Designing an antibody Fv against a HicB-like antitoxin protein

The target is HicB-like antitoxin of toxin-antitoxin system domain-containing protein: MRYAIVIEKSESNFSAYVPDLPGCIATGATVAEVESEIREAIAFHLEGMREDGMPPPMPQSQVEYVDIAA

The starting Fv, numbered sequentially along each chain, is: VH: EVQLVESGAEVKKPGSSVKVSCKASGGTFSRYWISWVRQAPGQGLEWMGRILAGNGETRYAQKFQGRVTITADESTSTAYMELSSLRSEDTAVYYCARRGPPDDGGGMAYWGQGTTVTVSS VL: QSALTQPASVSGSLGQSVTISCTGTSSEFGDLGSVSWYQQHPGKAPNLMIYDSTRPSGVSNRFSGSKSGNTASLTISGLQAEDEADYYCSSSNEELGRVFGGGTKLTVL

This is the structural model for those sequences.
Amino acid sequence: MRYAIVIEKSESNFSAYVPDLPGCIATGATVAEVESEIREAIAFHLEGMREDGMPPPMPQSQVEYVDIAA
Amino acid sequence: EVQLVESGAEVKKPGSSVKVSCKASGGTFSRYWISWVRQAPGQGLEWMGRILAGNGETRYAQKFQGRVTITADESTSTAYMELSSLRSEDTAVYYCARRGPPDDGGGMAYWGQGTTVTVSS
Amino acid sequence: QSALTQPASVSGSLGQSVTISCTGTSSEFGDLGSVSWYQQHPGKAPNLMIYDSTRPSGVSNRFSGSKSGNTASLTISGLQAEDEADYYCSSSNEELGRVFGGGTKLTVL
Repeated sequence: MRYAIVIEKSESNFSAYVPDLPGCIATGATVAEVESEIREAIAFHLEGMREDGMPPPMPQSQVEYVDIAA
Repeated sequence: EVQLVESGAEVKKPGSSVKVSCKASGGTFSRYWISWVRQAPGQGLEWMGRILAGNGETRYAQKFQGRVTITADESTSTAYMELSSLRSEDTAVYYCARRGPPDDGGGMAYWGQGTTVTVSS
Repeated sequence: QSALTQPASVSGSLGQSVTISCTGTSSEFGDLGSVSWYQQHPGKAPNLMIYDSTRPSGVSNRFSGSKSGNTASLTISGLQAEDEADYYCSSSNEELGRVFGGGTKLTVL
């Protein structure tokens, strides 16, 4: 099962969020670190939903890059 | 090490409110699903609700809907449960609890020590 | 009354096995979702013993759980004096949230 993630650069670090899992976020000093952290965050989030008696949402989001003329 | 430390015992009058705190240590607070469970003297466990600390999303048991408010403050790694319009039957020990890691299965693996709330006139 | 039914008490002799049941009412539960079991000694916070069939780290292998349909069971083998406690099952669903059973007092004879 694959969930899309979005990684954002800030002044001091990177953060990630999961469009299909609101509230599932992670931070890290590098892109590689934040990818590792968000993977763990997803696992925690999905188990929390299962324990809450809720089915995990199906991954529905896609990320696209759109070229815009400068 | 994961620890959940609750605020001290409280004595309240009927009609008032109580706010119990639960400070979490260890791990990443924003990932915590923190539940509140109470136990009246000589009675069983009763789930009141839970919060996902990272986004503040809550779910409450129907019995407490409208009287309970669960919140979290990420800057202090602390969850709160406020119960309003207190009655004598709200006298209980109030526990906070959170999930264990996915590798260890699930369930409420970590519990606070409990906060005794006494409602008396 | 809870939507999860447990016997009020069970008993067993040292060294033997006991099983505690937890049954969801058909009007509020179909098949049980994830089930957890908690042990509580007097004056103490509950302690997680089993989540479905998985034993958390540090829990004795004498404790095991099973589930079929709307019934879950906790089995304790090789009973010891310290197993004397109250035991609660818990399950959840989309309508009710999380529910605890009424609890079972285990007496070790």

None of these binders has been made or tested; all structures and outcomes are predictions.

Problem 1. VH R50 forms a salt bridge with target D52, and VH G106 grazes target E51. How does VH R50→S + VH G106→N compare with the start?

Solution. Predicted affinity decreases sharply, and no reliable binding pose emerges. Losing the charge pair is a plausible cause, though asparagine might also crowd the loop. The start remains the current lead.

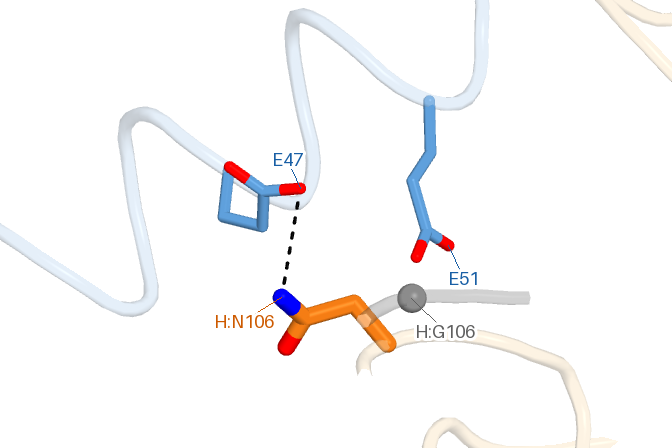
VH G106→N near target E47 and E51, with the old side chain gray, the new one orange and target residues blue. Dashes in these pictures mark polar contacts in a single prediction; the text follows the consensus of the predictions, so the two can differ.

Problem 2. VH R59 holds target D52 through a salt bridge and a hydrogen bond to its backbone. What does VH R59→K do?

Solution. The variant is inferior by the score. Lysine keeps the charge but only brushes target D52, suggesting that arginine's reach and branched hydrogen-bonding tip matter.

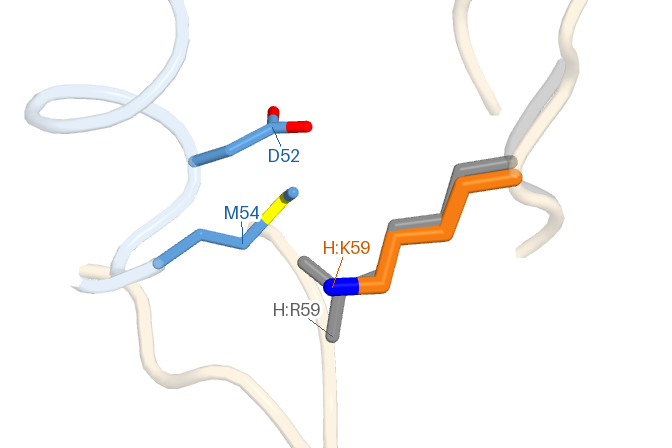
VH R59→K beside target D52 and M54.

Problem 3. What if the same arginine, bonded to target D52, undergoes VH R59→F?

Solution. Predicted affinity decreases greatly, and the Fv cannot be placed with confidence. Phenylalanine offers neither charge nor a side-chain hydrogen bond donor, so it probably suits the aspartate even less than lysine does.

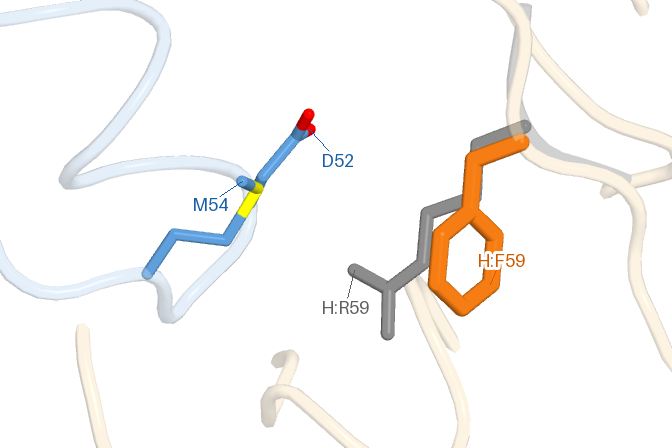
VH R59→F beside target D52 and M54.

Problem 4. VH R31 forms salt bridges with target E37 and E40, bonds to the E37 backbone and lies against E40, A41 and F44. VH G100 skims target F44. What follows from VH R31→G + VH G100→Y?

Solution. This pair is far inferior by the score, with no dependable pose. Stripping away the arginine, forcing a ring into a glycine's space, or both could be responsible.

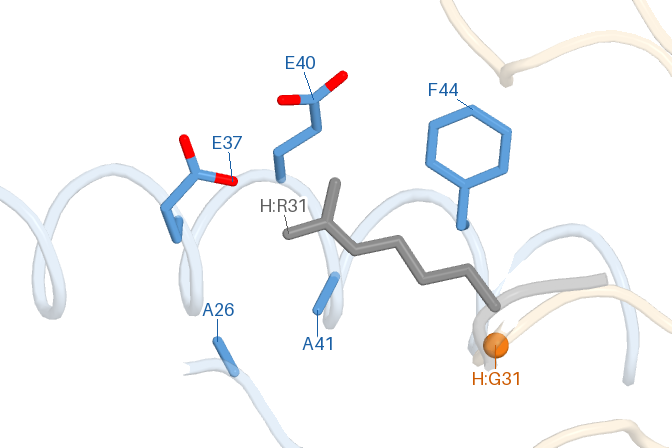
VH R31→G, overlaid on the earlier design's pose, near target E37, E40 and F44.

Problem 5. VH W33 covers target G48, M49 and D52. VH R99 runs along target E47, G48 and E51, pairing with the charge of E51. How does VH W33→V + VH R99→Y fare?

Solution. There is a large decrease in predicted affinity, and the pose is uncertain. Both substitutions reshape the surface facing the target helix and may spoil the fit.

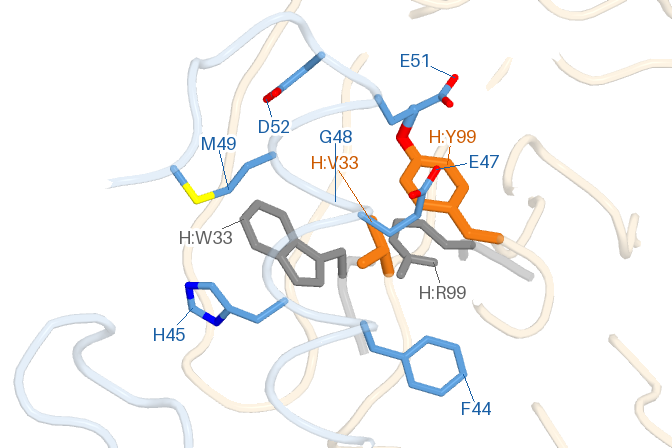
VH W33→V + VH R99→Y near target E47, G48, M49, E51 and D52.

Problem 6. VH R59 and VH R99 form salt bridges with target D52 and E51, respectively. What is the effect of VH R59→N + VH R99→A?

Solution. By the score, the result is far inferior, and no convincing complex forms. Short, neutral side chains probably serve this acidic patch poorly, but the round cannot apportion the loss.

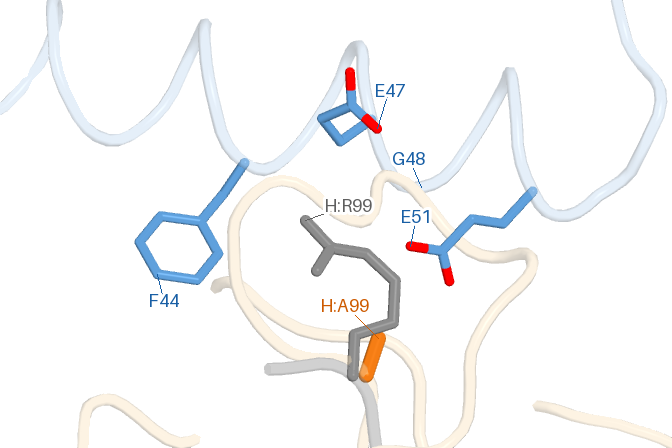
VH R99→A, overlaid on the earlier design's pose, near target E47, G48 and E51.

Problem 7. VH S30 has no consistent contact with the target. What comes of VH S30→I?

Solution. Predicted affinity is about unchanged. Isoleucine meets target I25, but VH R31 loses its bonds to target E40 and the E37 backbone, and VH P102 leaves target A43. Gain and loss seem to cancel, and the substitution is not kept.

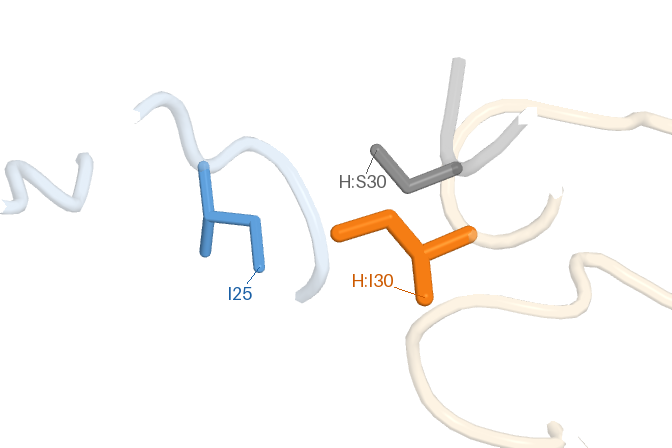
VH S30→I beside target I25.

Problem 8. VH W33 rests on target G48, M49 and D52, while VL D52 forms a salt bridge with target R50. How does VH W33→H + VL D52→Q compare?

Solution. Predicted affinity decreases. Histidine retains only target G48, and glutamine makes no lasting contact. VL Y51 shifts its hydrogen bond from target R50 to E47, VH N55 loses its bond to target P22, and VH R59 loses its salt bridge. The smaller ring and the missing charge may both contribute.

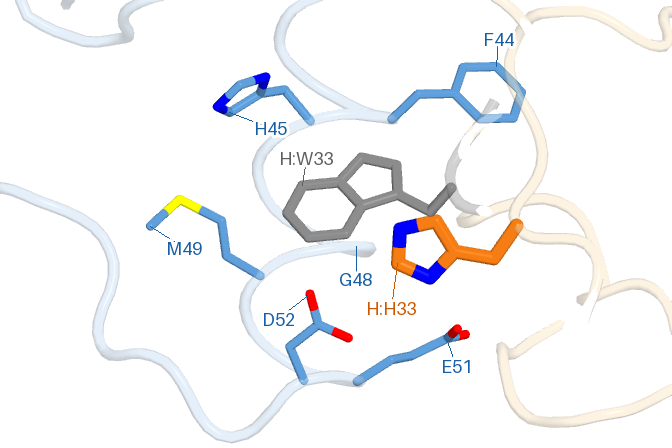
VH W33→H near target G48, M49 and D52.

Problem 9. VH W33 has those same contacts, and VL E94 lightly touches target G53 and P55. What happens with VH W33→Y + VL E94→R?

Solution. The design is inferior by the score. The new arginine lies against target M54 and P55, but tyrosine keeps only target G48, and the salt bridge from VH R59 to target D52 disappears. These losses appear to outweigh the added packing.

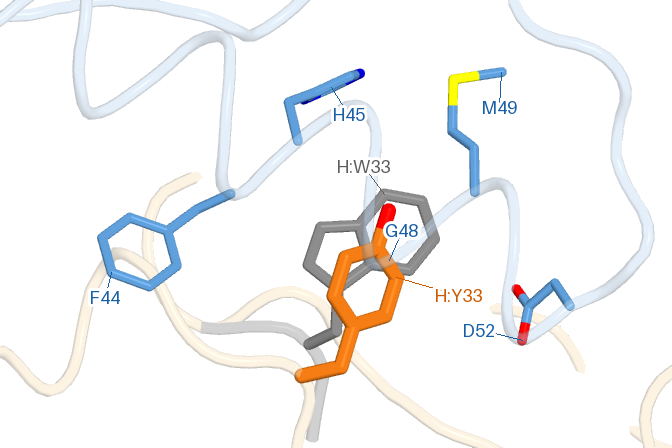
VH W33→Y near target G48, M49 and D52.

Problem 10. VH L52, in CDR-H2, scarcely reaches target H45. What does VH L52→Y do?

Solution. Predicted affinity increases, and this becomes the current lead. Tyrosine presses against target H45 and hydrogen-bonds to it. Its longer, polar-tipped side chain probably spans a gap that leucine leaves open.

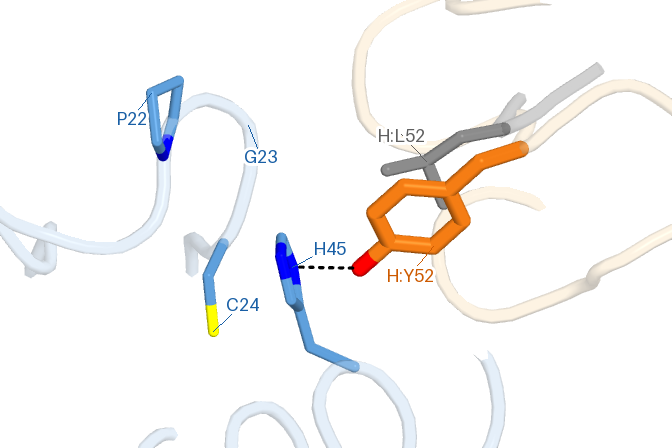
VH L52→Y near target P22, G23, C24 and H45.

Problem 11. Framework residue VL Y51 hydrogen-bonds to target R50 and leans on R50 and E51. How does VL Y51→H fare?

Solution. The two designs are about level by the score, so the current lead stays. Histidine keeps only the packing against target E51; the contacts do not explain why this costs so little.

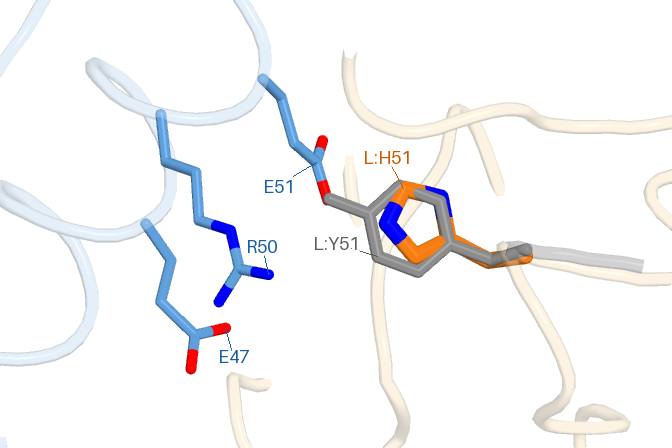
VL Y51→H near target E47, R50 and E51.

Problem 12. VH R99 lies along target E47 and E51, with a salt bridge to the latter, and VL Y51 contacts target R50 and E51. What follows from VH R99→L + VL Y51→H?

Solution. The pair is superior by the score, and both join the current lead. Leucine keeps the packing without the salt bridge, and histidine bonds to target R50. VH P102 gains contact with target E47 and VL S34 with target R50, while VH G107 loses its bond to target E51. Since histidine alone is neutral, leucine likely drives the gain, perhaps by fitting the glutamates' hydrocarbon stems more compactly.

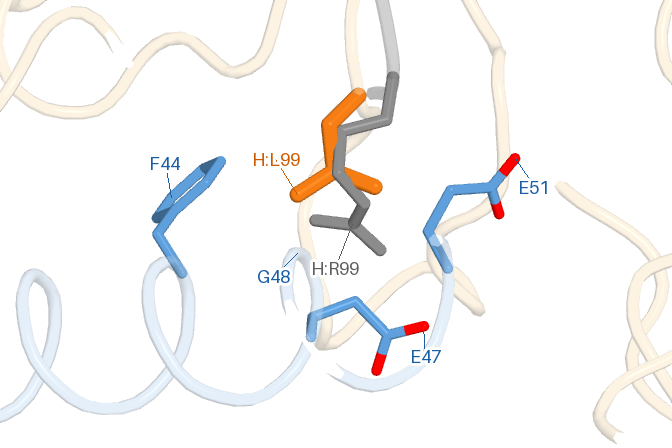
VH R99→L near target F44, E47, G48 and E51.

Problem 13. VH Y52 touches and hydrogen-bonds to target H45, and VL H51 bonds to target R50. What is the effect of VH Y52→L + VL H51→Y?

Solution. Predicted affinity decreases. Leucine only skims target G23 and H45, the VL tyrosine bonds to target E47 and rests on E47 and R50, and VH R31 loses its packing against target E40. Rounds 10 and 11 point to the VH substitution as the likelier cause.

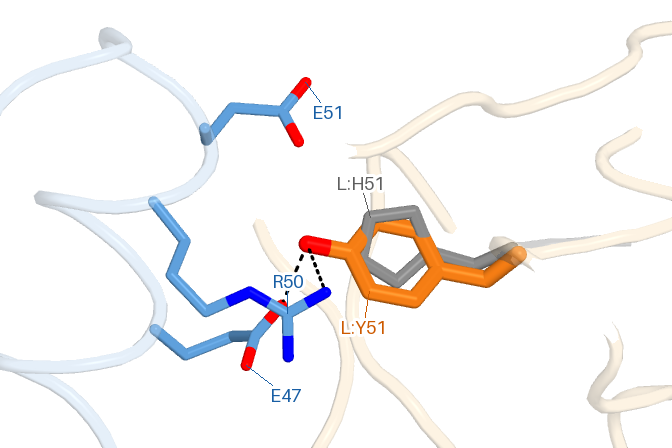
VL H51→Y near target E47, R50 and E51.

Problem 14. VH R31 pairs with target E37 and E40 and touches A41 and F44. VH W33 now covers target H45, G48 and M49. What comes of VH R31→F + VH W33→Y?

Solution. Predicted affinity increases, making this the current lead. Phenylalanine sits against target A26, E37, E40 and A41. VH Y33 rests on target H45 and G48, taking over the H45 hydrogen bond from VH Y52. VH Y32 also reaches target F44, and VL H51 bonds to target E47. Better packing may outweigh the lost salt bridges, though neither substitution can be credited alone. Round 9, which also includes VH Y33, suggests that context matters.

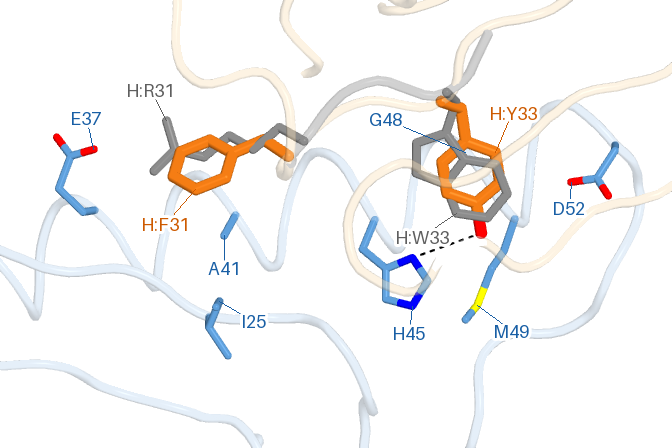
VH R31→F + VH W33→Y near target E37, A41, H45 and G48.

Problem 15. VH F31 contacts target A26, E37, E40 and A41. VL S92 bonds to the backbone of target R50, E51 and G53 and touches D52. How does VH F31→R + VL S92→G compare?

Solution. It is inferior by the score. Arginine restores the salt bridges to target E37 and E40, and VH Y52 gains a bond to the target G23 backbone, but glycine makes only faint contact. Losing serine's hydroxyl is a plausible cause, as is losing the ring.

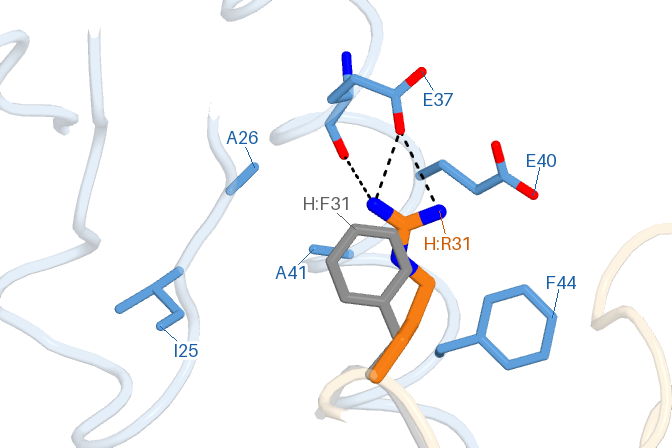
VH F31→R near target A26, E37, E40, A41 and F44.

Problem 16. VL D52 forms a salt bridge with target R50. What does VL D52→Y do?

Solution. Predicted affinity holds roughly steady, and the current lead stands. Tyrosine lies against target R50 and hydrogen-bonds to it, while VL H51 loses its own bond there, apparently an even trade.

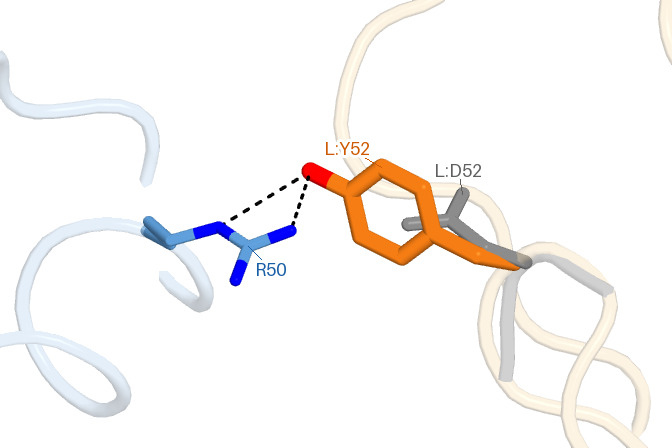
VL D52→Y beside target R50.

The best design, far superior to the start by the score, carries VH R31→F + VH W33→Y + VH L52→Y + VH R99→L + VL Y51→H: VH: EVQLVESGAEVKKPGSSVKVSCKASGGTFSFYYISWVRQAPGQGLEWMGRIYAGNGETRYAQKFQGRVTITADESTSTAYMELSSLRSEDTAVYYCARLGPPDDGGGMAYWGQGTTVTVSS VL: QSALTQPASVSGSLGQSVTISCTGTSSEFGDLGSVSWYQQHPGKAPNLMIHDSTRPSGVSNRFSGSKSGNTASLTISGLQAEDEADYYCSSSNEELGRVFGGGTKLTVL

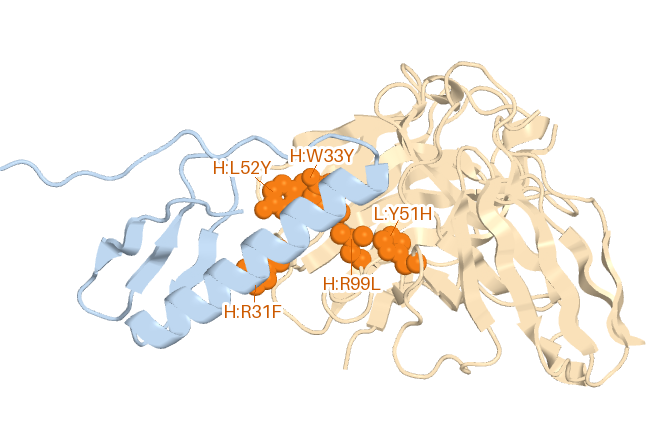
The final complex, with the target pale blue, the binder pale orange and side chains that differ from the start as orange spheres.

Along the target's helical face, the predictions favor aromatic and hydrophobic packing: tyrosine at VH 52 against target H45, leucine at VH 99 against target E47 and E51, and, as a pair, phenylalanine at VH 31 near target A41 with tyrosine at VH 33 over target H45 and G48. A nearby glutamate does not always call for a positive partner.

Around the helix's end, they favor polar contacts: arginine at VH 59 for target D52 and, on the weaker evidence of paired substitutions, arginine at VH 50 for the same residue and serine at VL 92 for the target backbone. Near target R50 there is latitude, with histidine or tyrosine at VL 51 and aspartate or tyrosine at VL 52. The predictions argue against replacing VH R59, even with lysine, and more tentatively against small side chains at VH 31, 33 and 99.